# Edits to a minibinder against a Trichostrongylus colubriformis Kunitz domain protein

Target, a BPTI/Kunitz inhibitor domain-containing protein from Trichostrongylus colubriformis: MMKLLPVLALVIAFQGTEAGRDTSCSAPADIGSQKCDAKPSIRYYYDPSRFDCFPFKYNGCGGNGNNHLKFSECRQRCAPADAFTCPGGVTREMGNCHQKSDCLPGSTCMMGYMYGKCCDDIATAQAQNLDCGGKMIVKVDGEEDWRQGLDYLGISCNDAFCPHGSECRENGVYAFCCK

Starting binder, 68 residues: MTLEELQELYSTLKGEFEELKEELRIARKSGAPEKVKKYYRQMLESVEDHMYATQRAIAAEEERQAAA

This is the structural model for those sequences.
């Protein structure tokens, strides 16, 4: 049996998830000024429709506050307390689950820390189809050991986030890099 | 929640996070199946999100108390 956290403390933490969130987390990604003496770099933005942060190539000047140096900083500032575990943030129903029968047909309960989310089966399969055509998918070169092995995922190849020497592909839910 | 309760919740979540990191490290060294390692990564991401939300709640409460 998992640790017995006080139910009241868990409820209060989830109910307060909007407190202190930066309003810039809702701004669209902005690559900044085309004329810029600073070097371009990979930055991270929060996508409210996906409940997650994604890389984009930033010109180096201008833009908006939805622009974070590190993936972890973006999630720390913007990710909700009850973050979805569904790939691509795709669900057809709100609420929590603990087993498949808690979800509508065509959805599967994907477990997080204390509860799961009902994730659309078709969208999940699409999101998990990271086909590099025999090449290797680029993985997160993480700041933290535990993230080793996570796929390096973006929203769109237009965000130009793939490392030099890799080819960007899309599967309808994510963009990813093949080398 | 009081500031003290929020801080205690954060401490509890941090403990769980560190325990899960150790379990993943062990799973990697022992050559555990991919689904086991994926489970720990998913749990780690989920706990981390709760930690961050609790940190934001702590900051908001500190701000509220300073303004009172």
């Amino acid at each position: 049996m998992m640790k017995l956290l006080p139910v009241l403390a868990l409820v209060i933490a989830f109910q307060g998830t909007e407190a202190g969130r930066d309003t810039s987390c809702s701004a669209p990604a902005d690559i900044g000024s085309q004329k810029c003496d600073a070097k371009p770099s990979i930055r991270y933005y929060y996508d409210p429709s996906r409940f997650d942060c994604f890389p984009f190539k930033y010109n180096g000047c201008g833009g908006n506050g939805n622009n974070h140096l590190k993936f972890s900083e973006c999630r720390q500032r913007c990710a909700p307390a009850d973050a979805f575990t569904c790939p691509g943030g795709v669900t057809r129903e709100m609420g929590n689950c603990h087993q498949k029968s808690d979800c509508l047909p065509g959805s599967t309960c994907m477990m997080g820390y204390m509860y799961g989310k009902c994730c659309d089966d078709i969208a999940t399969a699409q999101a998990q189809n990271l086909d590099c055509g025999g090449k290797m998918i680029v993985k997160v070169d993480g700041e933290e050991d535990w993230r080793q092995g996570l796929d390096y995922l973006g929203i769109s190849c237009n965000d130009a986030f793939c490392p030099h020497g890799s080819e960007c592909r899309e599967n309808g839910v994510y963009a990813f890099c093949c080398k | 929640m009081t500031l003290e309760e929020l801080q205690e919740l954060y401490s509890t979540l941090k403990g769980e996070f560190e325990e899960l990191k150790e379990e993943l490290r062990i799973a990697r060294k022992s050559g555990a199946p991919e689904k086991v390692k994926k489970y720990y990564r998913q749990m780690l991401e989920s706990v981390e999100d709760h930690m961050y939300a609790t940190q934001r709640a702590i900051a908001a409460e500190e701000e509220r108390q300073a303004a009172a």

The binder's second helix supplies most of the interface. It meets a largely nonpolar patch at target F14, A81 and Y113, and a polar stretch at target R75 and Q76. Both binder helices touch the target loop carrying W146 and R147. All structures and binding outcomes here are computed predictions, not experimental measurements.

## M43T and V47I

Swapped into the starting design, M43T and V47I leave predicted binding about the same. T43 keeps the methionine's contact with target Y113 but loses target G112, while I47 rests against target Y113 as valine did. This surface appears to tolerate modest changes in shape. Neither edit is kept.

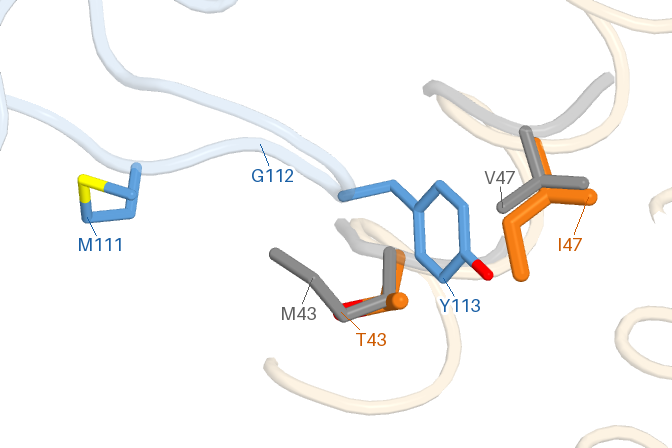
M43T and V47I beside target G112 and Y113, with old side chains in gray, new ones in orange and target residues in blue. Dashes in these pictures mark polar contacts in a single prediction; a bond that most other predictions lack is treated as absent in the text.

## E45W

E45W, placed in the starting design, seems inconsequential for predicted binding. The glutamate in helix 2 forms a salt bridge with target R147. Tryptophan gives this up, stays against target W146 and reaches target D52, F71 and R75. The added packing may offset the lost charge pair. The edit is not kept.

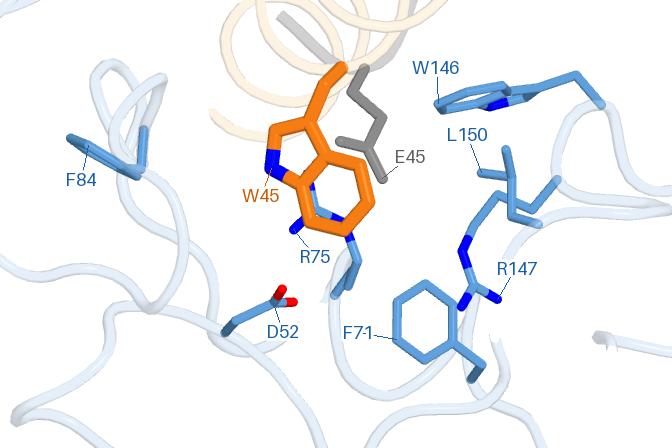
E45W among target D52, F71, R75, W146 and R147.

## F17R

The binder bearing F17R is predicted to bind better than the starting design. F17 in helix 1 lies against target W146, whereas arginine has no stable partner on the target. Binder R41 now packs against target W146 and binder E48 hydrogen-bonds to it, so removing the phenyl ring may let the tryptophan settle against helix 2. F17R is carried forward.

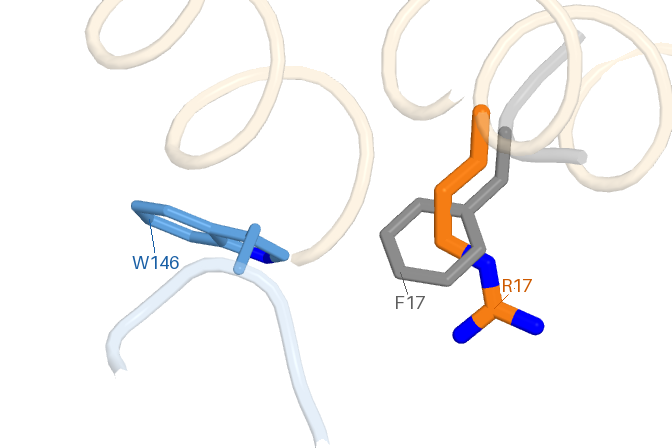
F17R near target W146.

## Q42R and H50Y

Q42R and H50Y are evaluated together, and the prediction is favorable. R42 keeps glutamine's contact with target F84 and its hydrogen bond to the target M111 backbone, and adds target M110. Y50 stays on target A81 and trades target F14 for target Y113 and M114. The larger ring may fill this nonpolar patch better, although neither edit is tested alone. Both are carried forward.

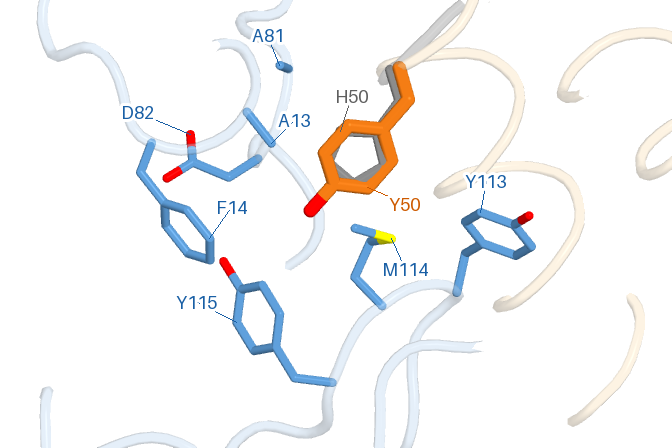
H50Y among target F14, A81, Y113 and M114.

## R28L and R56A

Set against the best design so far, the R28L and R56A mutant has inferior predicted binding. R28 hydrogen-bonds to the backbone of target W146 and Q148. R56 does the same at target Q76 and A79, and pairs with target E18. Neither replacement can donate side-chain hydrogen bonds or holds a steady contact, which probably explains the loss. Both are dropped.

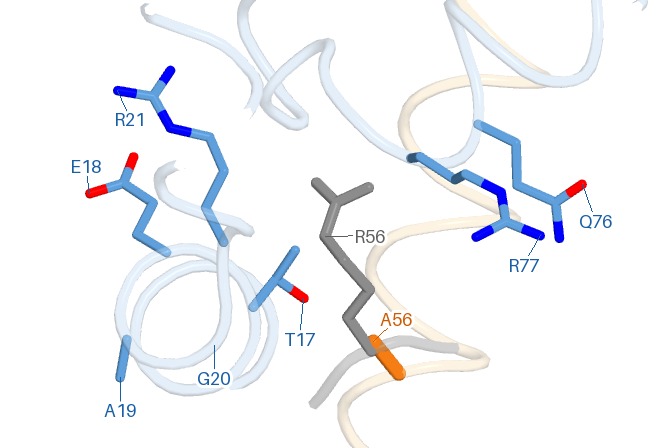
R56A near target E18, G20, R21 and Q76.

## E16Y, V47L and Y52D

Under E16Y, V47L and Y52D, the interface is predicted to become far weaker. Beforehand, E16 and V47 both touch target Y113, and Y52 lies against target Q76. The mutant cannot be placed reliably on the target, so its contacts offer no explanation. The edits are discarded.

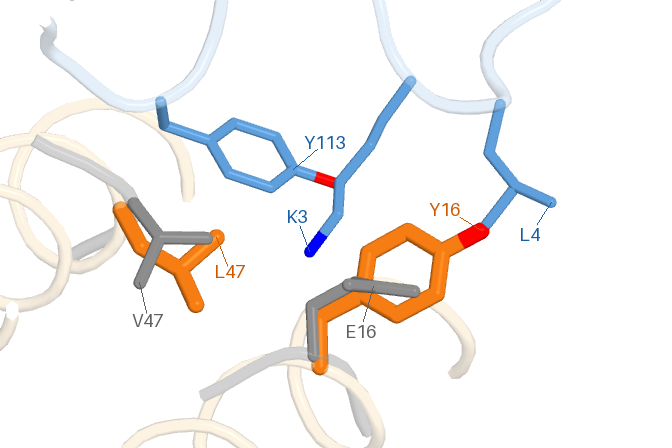
E16Y and V47L, laid onto the earlier design's pose, near target K3, L4 and Y113.

## L9G, E48L and A53L

Introduced into the best design so far, L9G, E48L and A53L severely impair predicted binding. L48 still touches target W146 but loses glutamate's hydrogen bond to it and the salt bridge with target R147. G9 gives up packing against target L5 and may loosen helix 1, while L53 meets target F14 in place of target A81. Any of these could contribute, and none is kept.

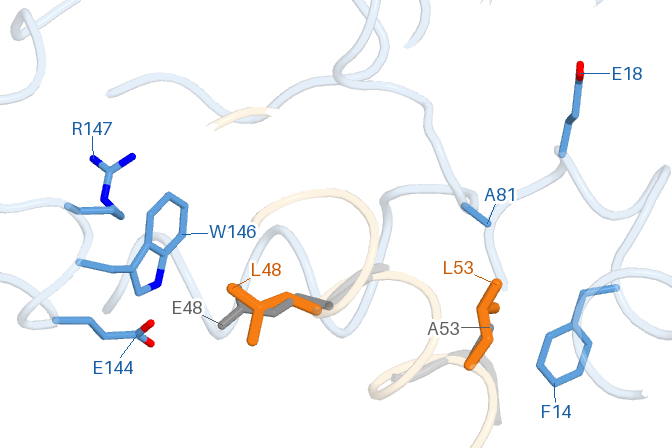
A53L and E48L with target F14, A81, W146 and R147.

## K38G and Y52V

K38G and Y52V together appear strongly unfavorable to predicted binding. K38 only grazes target Q128, a contact glycine lacks, and V52 still touches target Q76. Elsewhere, binder E45 loses its salt bridge with target R75, and binder Q55 its hydrogen bond to target Q76. Glycine and valine are both poor helix formers, so helix 2 may be disturbed. Both edits are dropped.

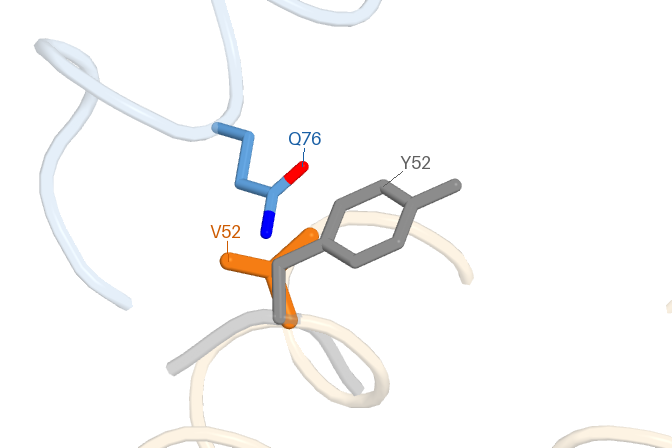
Y52V beside target Q76.

## E16D, R42Q and Y52N

The mutant bearing E16D, R42Q and Y52N is expected to bind better than the best design so far. The shorter D16 gains a hydrogen bond to target Y113. Q42 retains the arginine's contacts, N52 stays against target Q76, and binder Y39 now touches target M111. The new hydrogen bond is a plausible contributor, but its effect is not isolated. All three edits are carried forward.

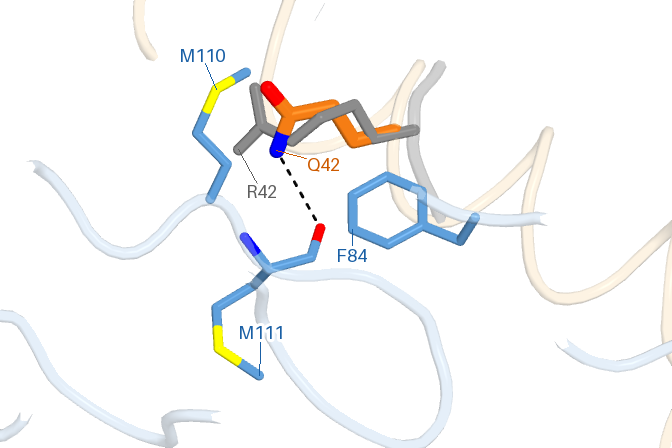
R42Q beside target F84, M110 and M111.

## D49F, Y50H and A53K

For D49F, Y50H and A53K, the computed verdict is strongly unfavorable. The mutant has no reliable bound position. D49F removes a salt bridge with target R75, and A53K puts a long, charged side chain where alanine fits against target F14 and A81. Histidine at position 50 is accommodated in the starting design, making the other edits likelier causes. None is kept.

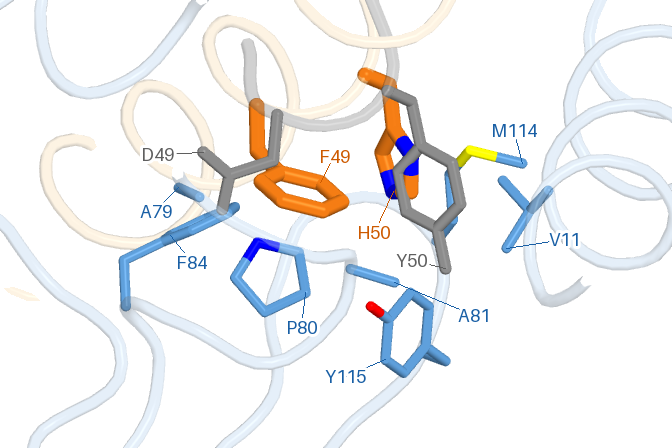
D49F and Y50H near target A81, F84 and M114.

## R28D, E48F and R56E

Compared with the best design so far, the R28D, E48F and R56E mutant is far inferior in modelled binding. Both arginines' hydrogen bonds to the target backbone disappear. F48 touches target S72, R75 and W146 but loses the polar links to target W146 and R147. E56 turns a like-charge approach to target R21 into a salt bridge, apparently too little to compensate. The edits are discarded.

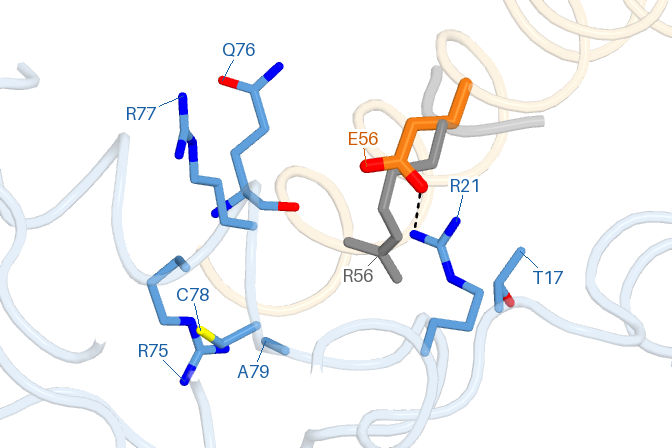
R56E near target R21, Q76 and A79.

## R28M, Y50F and R56D

With R28M, Y50F and R56D, the interface is expected to weaken. F50 keeps most of tyrosine's packing, exchanging target L10 for target Y115. M28 has no lasting contact, and D56 pairs with target R21 but loses the backbone bonds to target Q76 and A79. The arginine replacements therefore seem the likelier cost. None of the edits is kept.

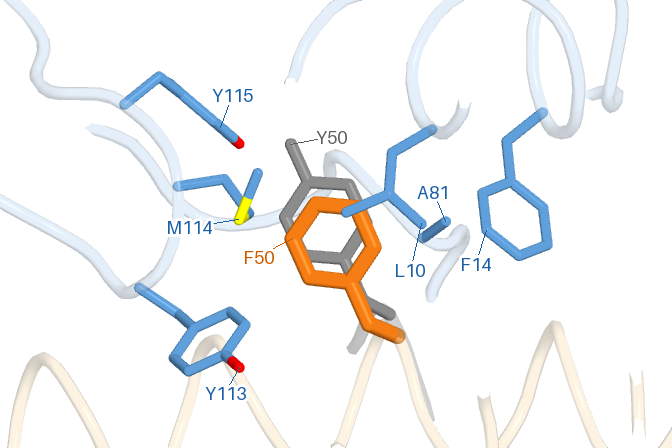
Y50F among target L10, F14, A81, Y113, M114 and Y115.

## R28F and S46L

Swapped into the best design so far, R28F and S46L sharply reduce predicted binding. F28 loses the hydrogen bond to the target W146 backbone. L46 touches target F84, G112 and Y113 as serine does, but cannot bond to the target Y113 backbone. Binder D16, Y39 and Q42 also lose contacts, suggesting that leucine crowds this site. Both edits are dropped.

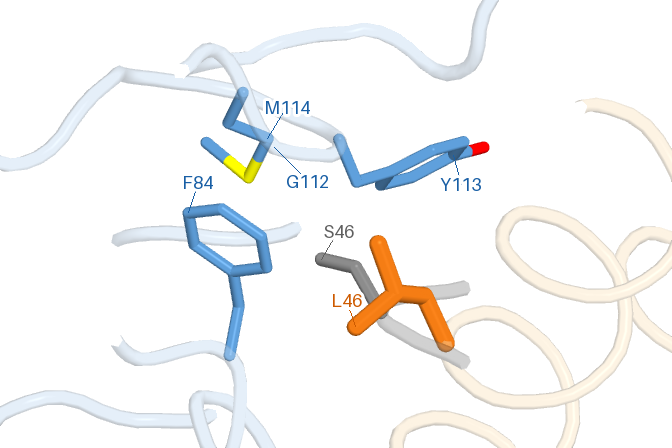
S46L against target F84, G112 and Y113.

## L9F, Y50A and N52D

L9F, Y50A and N52D seem highly unfavorable to modelled binding. No dependable bound arrangement emerges. Alanine removes the ring that spans target L10, F14, A81, Y113 and M114, probably leaving a gap. F9 also adds bulk where leucine touches target L10, and D52 adds charge at the contact with target Q76, so the cause is unresolved. None is kept.

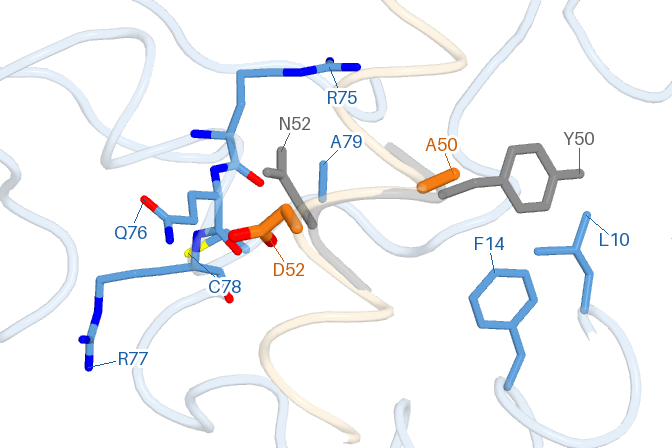
Y50A and N52D, laid onto the earlier design's pose, near target L10, F14, R75 and Q76.

## K21Y and K38T

The binder bearing K21Y and K38T is predicted to bind about as well as the best design so far. Y21 lies against target W146 as lysine does. T38 loses a hydrogen bond to target Q128, which suggests that this bond adds little. The edits are not carried forward.

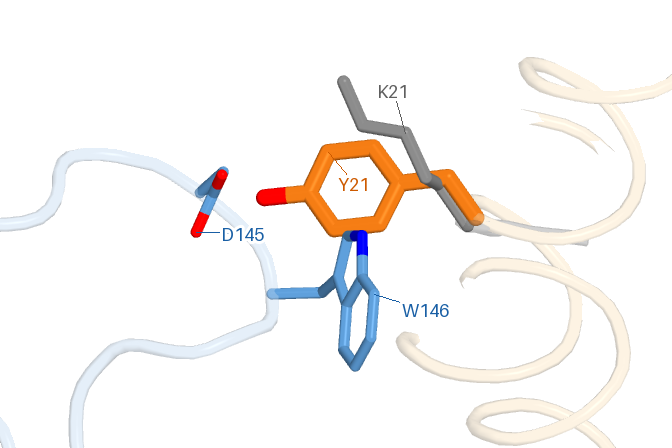
K21Y beside target D145 and W146.

## Y39F, R41V and M43V

Y39F, R41V and M43V are assessed together, and the prediction is neutral. F39 only brushes target M111, where tyrosine packs. V41 keeps target L150 but loses target W146, and V43 preserves the contacts with target G112 and Y113. This part of helix 2 seems to accept smaller side chains. The best design so far stands.

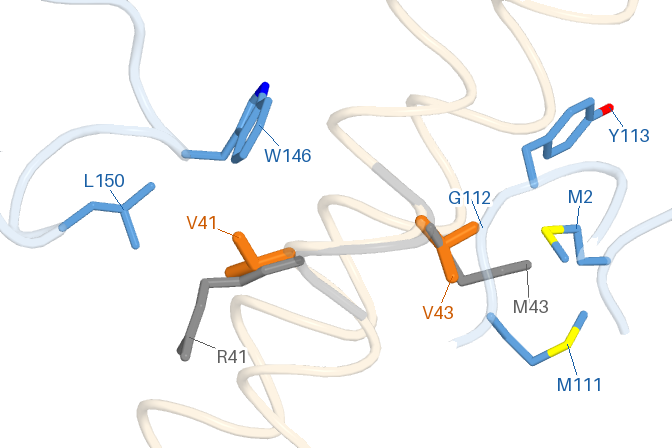
M43V and R41V with target G112, Y113, W146 and L150.

## E45L and Y50H

Set against the best design so far, the E45L and Y50H mutant is essentially indistinguishable in predicted binding. L45 loses the salt bridge with target R75 but adds packing against target W146 and L150. H50 loses target L10 and F14 but hydrogen-bonds to the target A81 backbone. These exchanges may balance, even though binder R28 also loses its bond to target W146. Neither edit is kept.

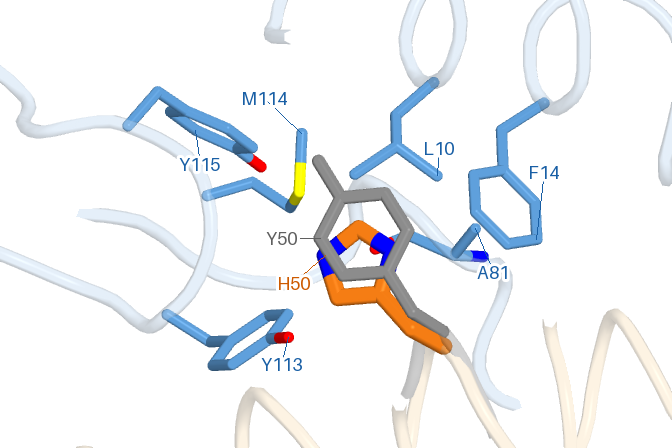
Y50H among target L10, F14, A81, Y113 and M114.

## The design with E16D, F17R, H50Y and Y52N

The best design overall carries E16D, F17R, H50Y and Y52N, with position 42 back at glutamine. It is predicted to bind far better than the start, and its interface is modelled with confidence.

Final binder: MTLEELQELYSTLKGDREELKEELRIARKSGAPEKVKKYYRQMLESVEDYMNATQRAIAAEEERQAAA

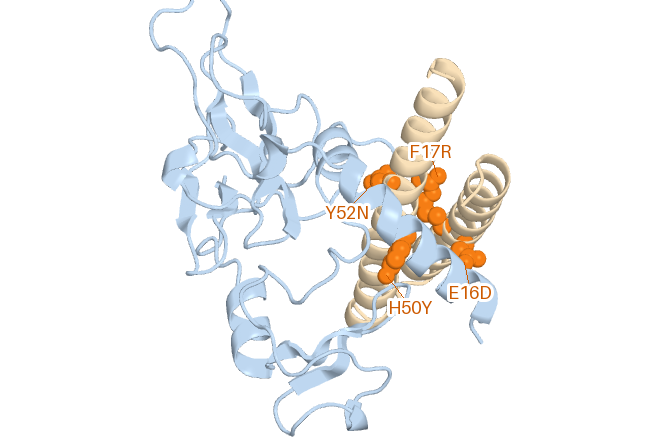
The final complex, with the target in pale blue, the binder in pale orange and side chains that differ from the start as orange spheres.

## What this target wants from a binder

The predictions favor a helix that sets an aromatic ring at position 50 against target A81, Y113 and M114. Tyrosine serves, as does histidine alongside L45. They favor small neighbors at binder S46 and A53, and acids at binder E48 and D49 to pair with target R147 and R75. Binder R56 and R28 supply hydrogen bonds to the target backbone, although the R28 bond appears dispensable in at least one setting.

Arginine is preferred to phenylalanine at binder position 17, the only gain traced to a single edit. Binder D16 and N52 are favored in combination, while positions 21, 39, 41, 43 and 45 tolerate the replacements tried.

The losses all come from combined edits, so the cautions are inferences. The predictions argue against glycine within the helices, bulk at 46 or 53, nonpolar residues at 48 or 49, alanine at 50, aspartate or valine at 52, and replacing the arginines at 28 and 56 together.